Researcher: The target is a Toprim domain-containing protein from the TACK group.

Target sequence: MSGFERKLEKIDCLLERLRDESSNGALIVVEGEKDVRSLRAIGVKSEIFAIKSCGRSLPDVIDEIGCGGDREVILLMDFDSHGRELTERLARSLERMKVKLNLTFWRELSSLLNNDLRDIEGLAAYIETLRRKVERRGAWLEPVW

Starting minibinder sequence: MEEEILEKLRKKAEKHQVDEEEYREGMKAVREYFDILNSGLSKEEKKRRVNELLKKVRKDESHGIGIYMLWSARRLLKEVKRARKRKRKKQ

A model of the two together, with the target as the first chain:
Amino acid sequence: MSGFERKLEKIDCLLERLRDESSNGALIVVEGEKDVRSLRAIGVKSEIFAIKSCGRSLPDVIDEIGCGGDREVILLMDFDSHGRELTERLARSLERMKVKLNLTFWRELSSLLNNDLRDIEGLAAYIETLRRKVERRGAWLEPVW
Amino acid sequence: MEEEILEKLRKKAEKHQVDEEEYREGMKAVREYFDILNSGLSKEEKKRRVNELLKKVRKDESHGIGIYMLWSARRLLKEVKRARKRKRKKQ
């Protein structure tokens, strides 16, 4: 199995779990509208909140997220230093409010993609690129019958 | 076995709130993939037809569900093969 195929399988598995959590009512929080479009393109159908798109201050955003009851909140900020700082700020405030917080997807995607992507915005296109590389290797008939 | 995979894909699509039209188009692609695999065609011709199927699905797709479902079907086939290989080794 090629390195591209191994990476793609890890990403696909992770996204399946993300879709599961989203379908179970988790709120996904991203930085901007282009991140939302990328997640929609890979099949995330449930609620996604874009911090920069609402025109609200960060404290107001935090309060809205914190009023969501027992629902899980999944943070998917940018993978760069700004996104890490924003993640830390949000996490501290939300944990103080006893929000059920999930950073696993952000951490795992950052680890898999840190040399190739800076943000969720590029995720859908990156996955498509990996798919085409695997397709060109002709592996689609294996392991068939 | 293919019916088991199709049922798993149906349950996933329902769980993940896939639009009914998107689901139908994706499932049509998956069934075409299985038809190619089960055909009496040469390995070279099967490869050619799978490549044409992938091109068609990408051209018609606006949200990525068809491609996702094809990749999921392929992954599930690999899992079934691995499970059958392990069962034979235990016996």

Modeller: All structures and outcomes here are computed predictions, not measurements.

Researcher: Would the binder mutations p.Lys15Arg/p.Tyr68Arg hurt how it sticks to the target?

Modeller: Yes, they're predicted to hurt badly. Binder Lys15 forms a salt bridge with target Asp20, and binder Tyr68 hydrogen-bonds to target Glu16 and Arg19. The candidate cannot be placed reliably, and neither mutation can be blamed alone. The starting design remains the parent sequence.

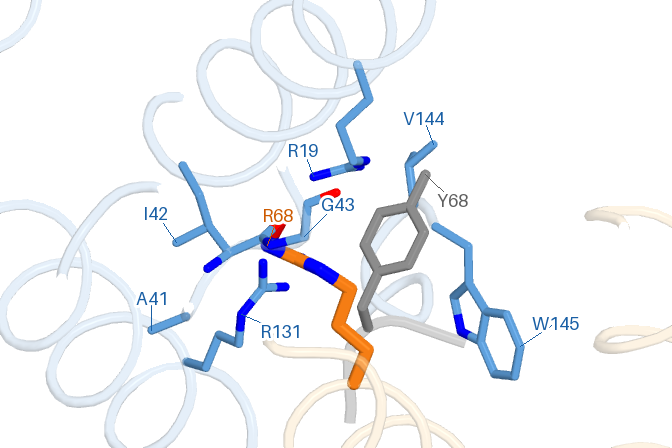
Binder p.Tyr68Arg, old side chain gray and new orange, with target residues including Arg19, Ala41 and Ile42 in blue. Dashes in these pictures mark polar contacts in a single prediction; a bond that most other predictions lack is treated as absent in the text.

Researcher: Is p.Lys46Gln/p.Arg82Val enhancing, neutral or detrimental for affinity?

Modeller: Strongly detrimental in the prediction, so it is dropped. In the parent sequence, Lys46 rests against target Leu141 and Arg82 grazes target Met1. With no trustworthy structure for the candidate, these modest contacts don't explain the loss.

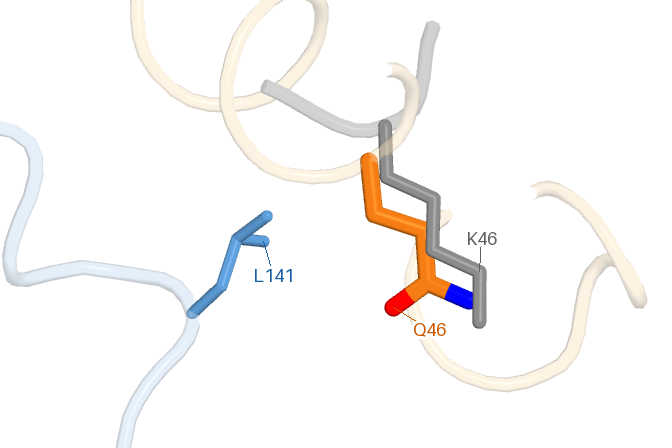
Binder p.Lys46Gln overlaid on the parent's pose, with target Leu141.

Researcher: With p.Lys47Asn/p.Gly66Ser, would the binder hold on more firmly?

Modeller: Yes, a firmer hold is predicted, and this becomes the parent sequence. In binder helix 3, Lys47 packs against target Leu141, whereas asparagine only brushes it and Gly138. Binder position 66 makes no consistent contact either way, while binder Leu77 gains packing against target Val144. Other contacts disappear, so the cause is unclear.

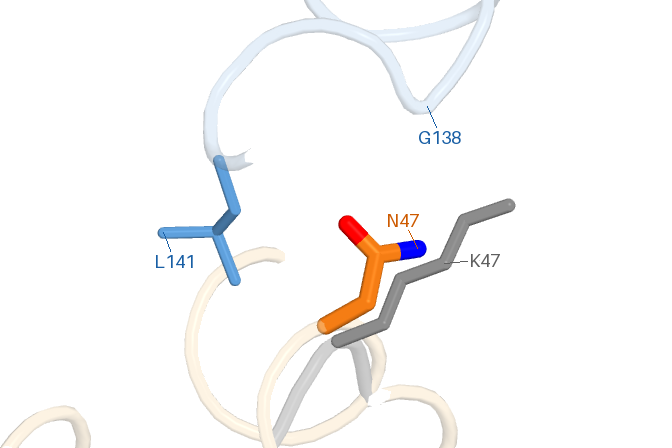
Binder p.Lys47Asn with target Gly138 and Leu141.

Researcher: Would p.Val50Leu hurt binding?

Modeller: No, it's predicted to have no real effect, and valine stays. In helix 3, valine touches target Trp140 and Leu141. The longer leucine keeps only Leu141, but perhaps supplies enough hydrophobic surface.

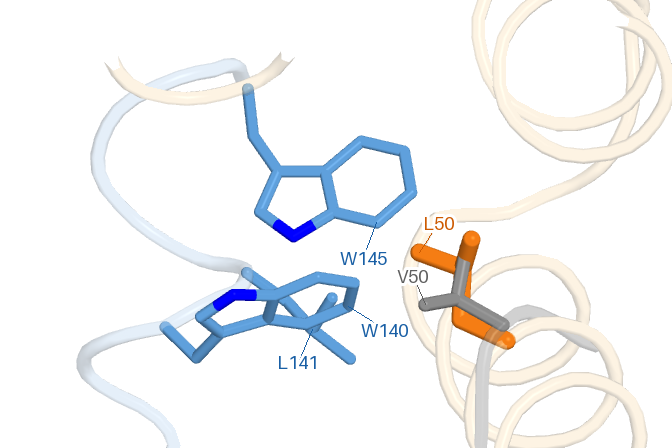
Binder p.Val50Leu with target Trp140, Leu141 and Trp145.

Researcher: How would you classify p.Tyr33Phe/p.Tyr68Arg?

Modeller: As enhancing predicted affinity, so both mutations carry forward. Without its hydroxyl, the ring at binder position 33 packs against target Leu141 as well as Trp140, plausibly suiting that nonpolar patch. Binder position 68 trades its hydrogen bond to target Glu16 for one to the target's Ala41 backbone and packs against Ile42, despite the like charge of target Arg19 nearby. This pair doesn't separate their contributions.

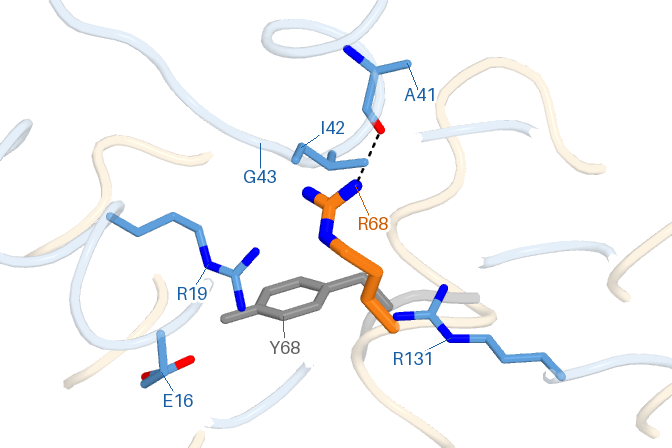
Binder p.Tyr68Arg with target Glu16, Arg19, Ala41 and Ile42.

Researcher: Would p.Arg58Tyr/p.Lys81Tyr give a firmer hold?

Modeller: No, a weaker one is expected, so the parent sequence stands. Binder Arg58 forms salt bridges with target Glu128 and Glu135, where tyrosine offers only packing. Binder position 81 gains contact with target Trp145 but loses its hydrogen bond to the target's Val144 backbone. Aromatic packing apparently fails to repay the polar losses.

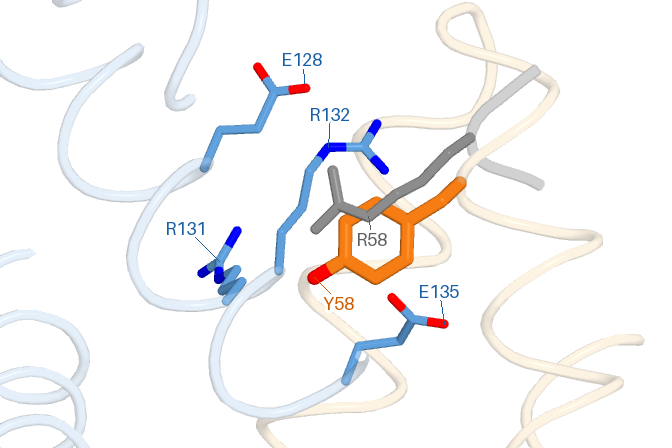
Binder p.Arg58Tyr with target Glu128, Arg131, Arg132 and Glu135.

Researcher: Would p.His16Tyr/p.Trp71Ile hurt?

Modeller: Yes, it's predicted to hurt severely and isn't kept. Binder His16 hydrogen-bonds to target Asp20, while Trp71, in binder helix 4, nestles among target Leu8, Arg131, Val134, Glu135 and Trp140. No dependable complex emerges. Isoleucine may underfill that site, though either mutation could contribute.

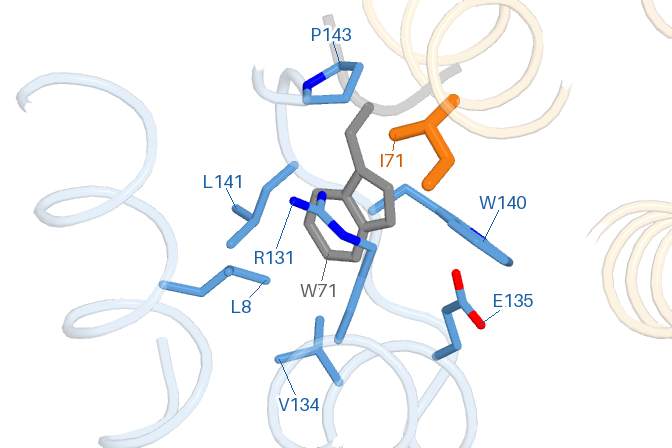
Binder p.Trp71Ile with target Leu8, Arg131, Val134, Glu135 and Trp140.

Researcher: Enhancing, neutral or detrimental: p.Gln17Tyr/p.Leu54Tyr?

Modeller: Very detrimental to modelled binding, so neither stays. Binder loop position 17 goes from skimming target Lys45 to packing against target Ser23. Binder Tyr54 retains leucine's packing against target Glu135 and Trp140 and adds a hydrogen bond to Glu135, while binder Trp71 loses its own. Competition for that glutamate is one possible reason.

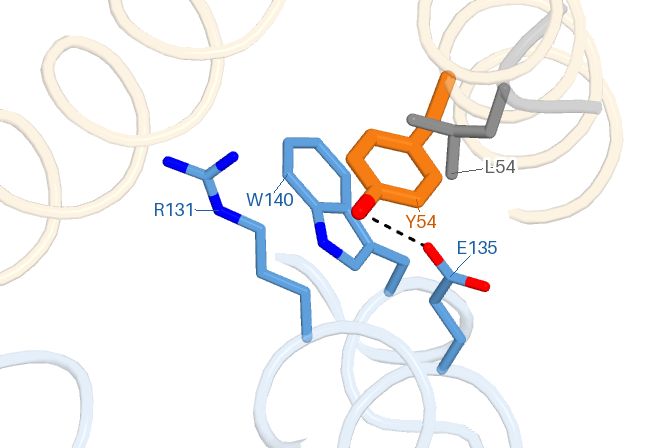
Binder p.Leu54Tyr with target Arg131, Glu135 and Trp140.

Researcher: Would the binder grip more firmly with p.Gly64Val?

Modeller: Yes, more firmly by prediction, and valine joins the parent sequence. Glycine here in helix 4 has no lasting target contact, and valine only just reaches target Ala41. However, binder Lys12 gains a salt bridge to target Asp20, and binder Arg68 swaps packing against target Ile42 for a hydrogen bond to its backbone. The benefit may be indirect, perhaps from replacing a flexible glycine.

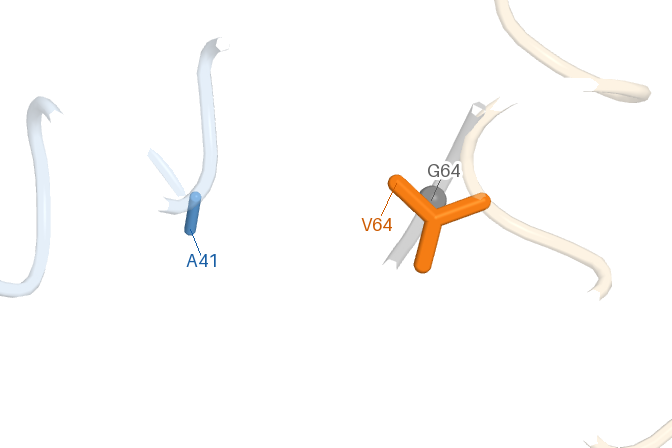
Binder p.Gly64Val with target Ala41.

Researcher: Would p.Leu37Phe harm the interaction?

Modeller: Yes, a large loss is predicted, so leucine stays. From helix 2, it lies against target Leu141 and Trp145. A rigid, bulkier ring may not fit there, but the candidate's placement is too uncertain to tell.

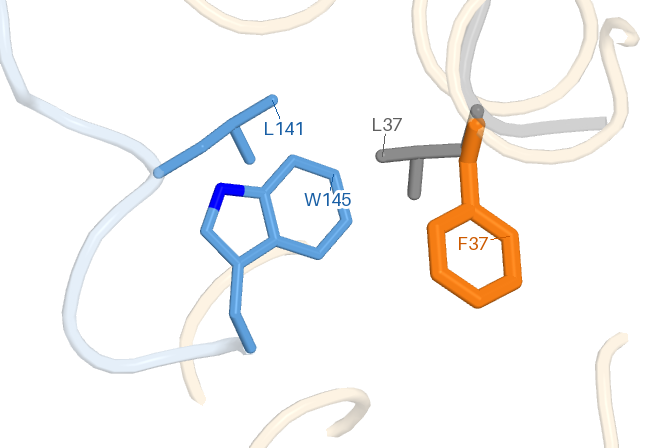
Binder p.Leu37Phe overlaid on the parent's pose, with target Leu141 and Trp145.

Researcher: How does p.Trp71Glu/p.Lys81Leu classify?

Modeller: As strongly detrimental to computed affinity, and it is discarded. Binder Glu71 gains a salt bridge to target Arg131, but loses tryptophan's packing against target Leu8 and Val134 and sits near the target's acidic Asp12 and Glu135. Binder position 81 also loosens its contact with target Val144. Lost packing and repulsion could both matter.

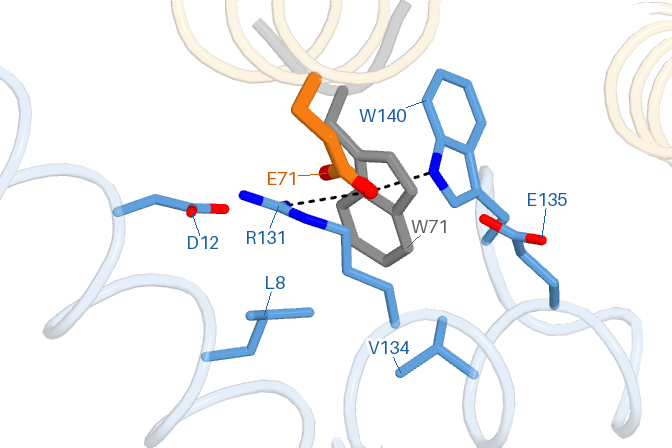
Binder p.Trp71Glu with target Leu8, Asp12, Arg131, Val134 and Glu135.

Researcher: Would p.Leu54Ile/p.Arg74His tighten the hold?

Modeller: No, it's expected to loosen it, leaving the parent sequence unchanged. Binder position 54 keeps its partners, target Glu135 and Trp140. Binder His74 preserves arginine's hydrogen bond to the target's Trp140 backbone but loses the salt bridge to target Glu5. That may contribute, as may lost packing at binder Phe33 and Leu37.

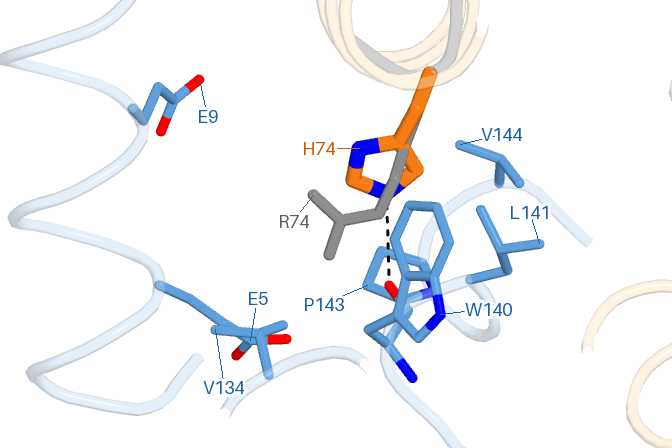
Binder p.Arg74His with target Glu5, Trp140, Leu141 and Val144.

Researcher: Would p.His16Tyr/p.Lys78Phe hurt how it sticks?

Modeller: Yes, it's predicted to hurt, and isn't carried forward. Binder Tyr16 keeps histidine's contacts with target Arg19 and Asp20, although binder Lys12 and Lys15 lose contacts nearby. Binder Phe78 still touches target Pro143 but gives up lysine's salt bridge to target Glu9 and packing against Val144. Either region could be responsible.

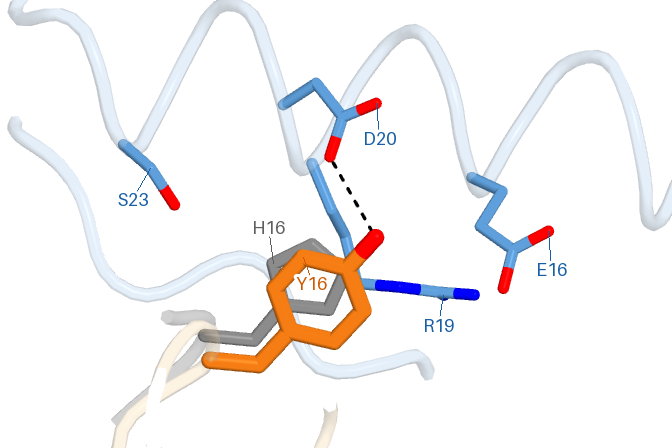
Binder p.His16Tyr with target Glu16, Arg19, Asp20 and Ser23.

Researcher: Is p.Arg58Val enhancing, neutral or detrimental?

Modeller: Highly detrimental, the prediction says, so arginine stays. No convincing bound arrangement appears. A short, uncharged valine cannot reproduce the salt bridges to target Glu128 and Glu135, which suggests they help anchor binder helix 3.

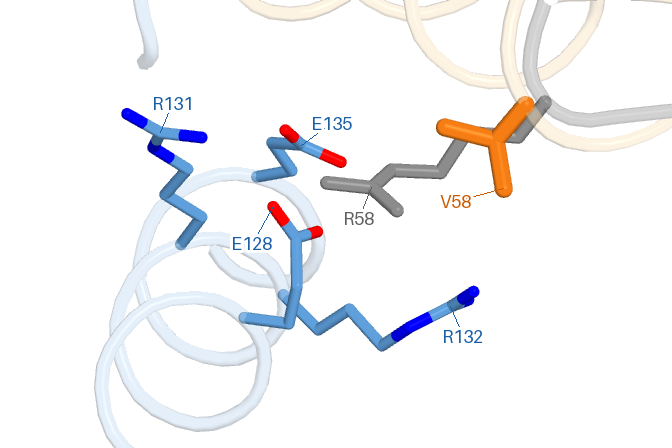
Binder p.Arg58Val overlaid on the parent's pose, with target Glu128, Arg132 and Glu135.

Researcher: With p.Trp71Lys, would it hold more firmly?

Modeller: No, far less firmly by prediction, so tryptophan stays. The candidate has no well-defined placement. Lysine presumably cannot replace the broad ring against target Leu8, Val134 and Trp140. This single mutation supports a role for binder position 71 in the earlier paired losses.

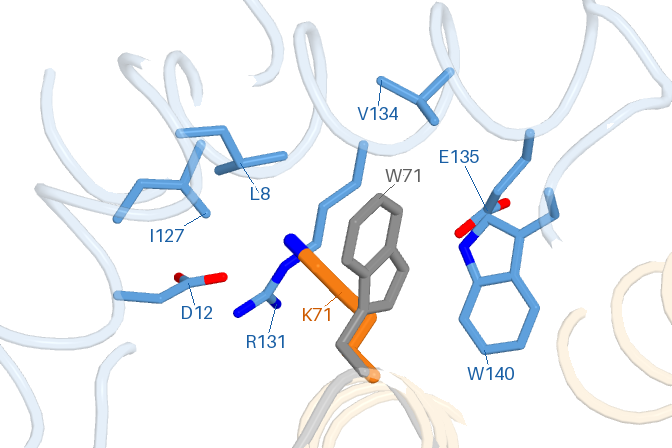
Binder p.Trp71Lys overlaid on the parent's pose, with target Leu8, Val134, Glu135 and Trp140.

Researcher: Would the reversion p.Phe33Tyr hurt?

Modeller: Yes, it's predicted to hurt greatly, and phenylalanine remains. Tyrosine still meets target Trp140 but loses Leu141, so its hydroxyl seems unwelcome at this hydrophobic patch. This isolates the value of binder Phe33 in the current parent sequence.

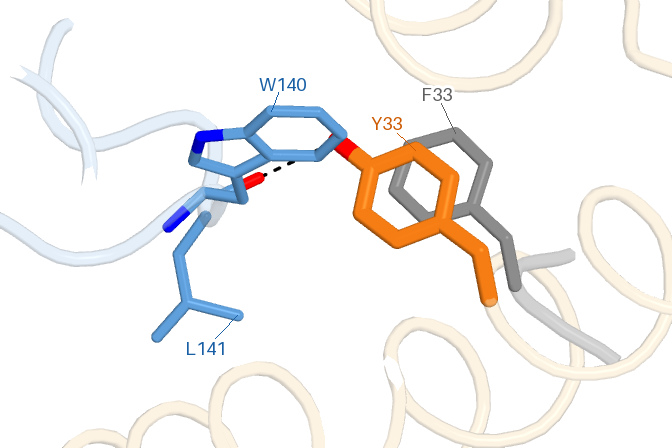
Binder p.Phe33Tyr with target Trp140 and Leu141.

Researcher: Which class fits p.Gln17Arg/p.Arg74Tyr?

Modeller: Neutral for predicted affinity, so it isn't adopted. Binder position 17 makes only glancing contacts either way. Binder Tyr74 keeps the bond to the target's Trp140 backbone and replaces the salt bridge to target Glu5 with a hydrogen bond. Still engaging Glu5, unlike histidine, may explain the tolerance.

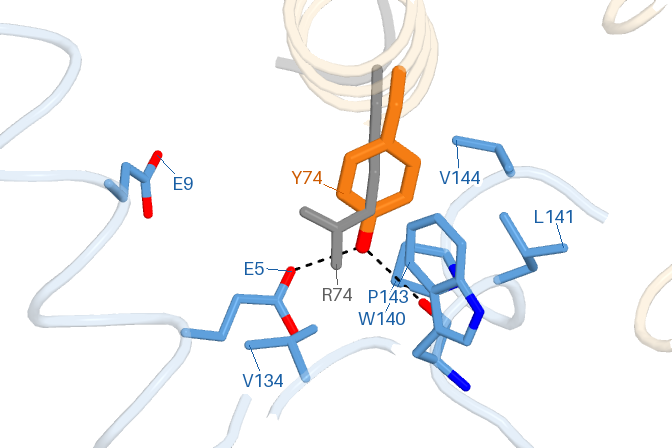
Binder p.Arg74Tyr with target Glu5, Trp140, Leu141 and Val144.

Researcher: Which design is best overall?

Modeller: The one carrying p.Tyr33Phe/p.Lys47Asn/p.Gly64Val/p.Gly66Ser/p.Tyr68Arg. It is predicted to bind far better than the start, with a confidently modelled interface.

Final sequence: MEEEILEKLRKKAEKHQVDEEEYREGMKAVREFFDILNSGLSKEEKNRRVNELLKKVRKDESHVISIRMLWSARRLLKEVKRARKRKRKKQ

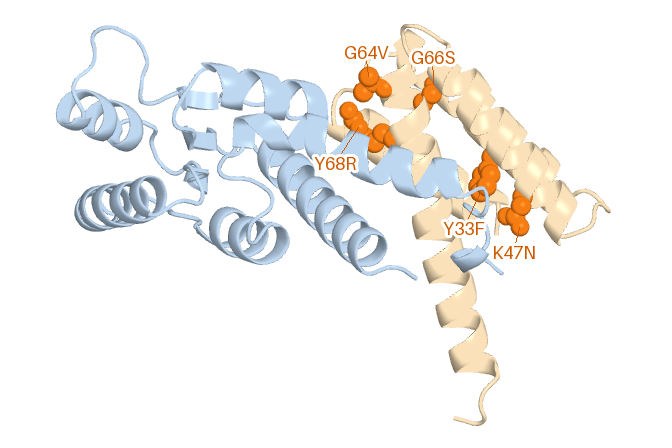
The final complex, target pale blue and binder pale orange, with side chains that differ from the start as orange spheres.

Researcher: What does this target want from a binder?

Modeller: The predictions favor closely fitted hydrophobic side chains around target Trp140, Leu141 and Trp145: binder Phe33, Leu37, Leu54, and valine or leucine at 50. Beside them, they favor binder Trp71 spanning target Leu8, Val134 and Trp140.

Around that core, they favor polar partners for the target's acids: binder Arg58 for Glu128 and Glu135, binder Arg74 or possibly tyrosine for Glu5, and binder Lys78 for Glu9. Binder Lys12, Lys15 and His16 cover target Glu16 and Asp20, though their individual worth is untested. Valine is preferred to glycine at binder position 64, despite little direct contact.

On the binder, the predictions argue most clearly against adding a hydroxyl at 33, enlarging Leu37 to phenylalanine, removing the charge at 58, or replacing Trp71 with a smaller or charged side chain.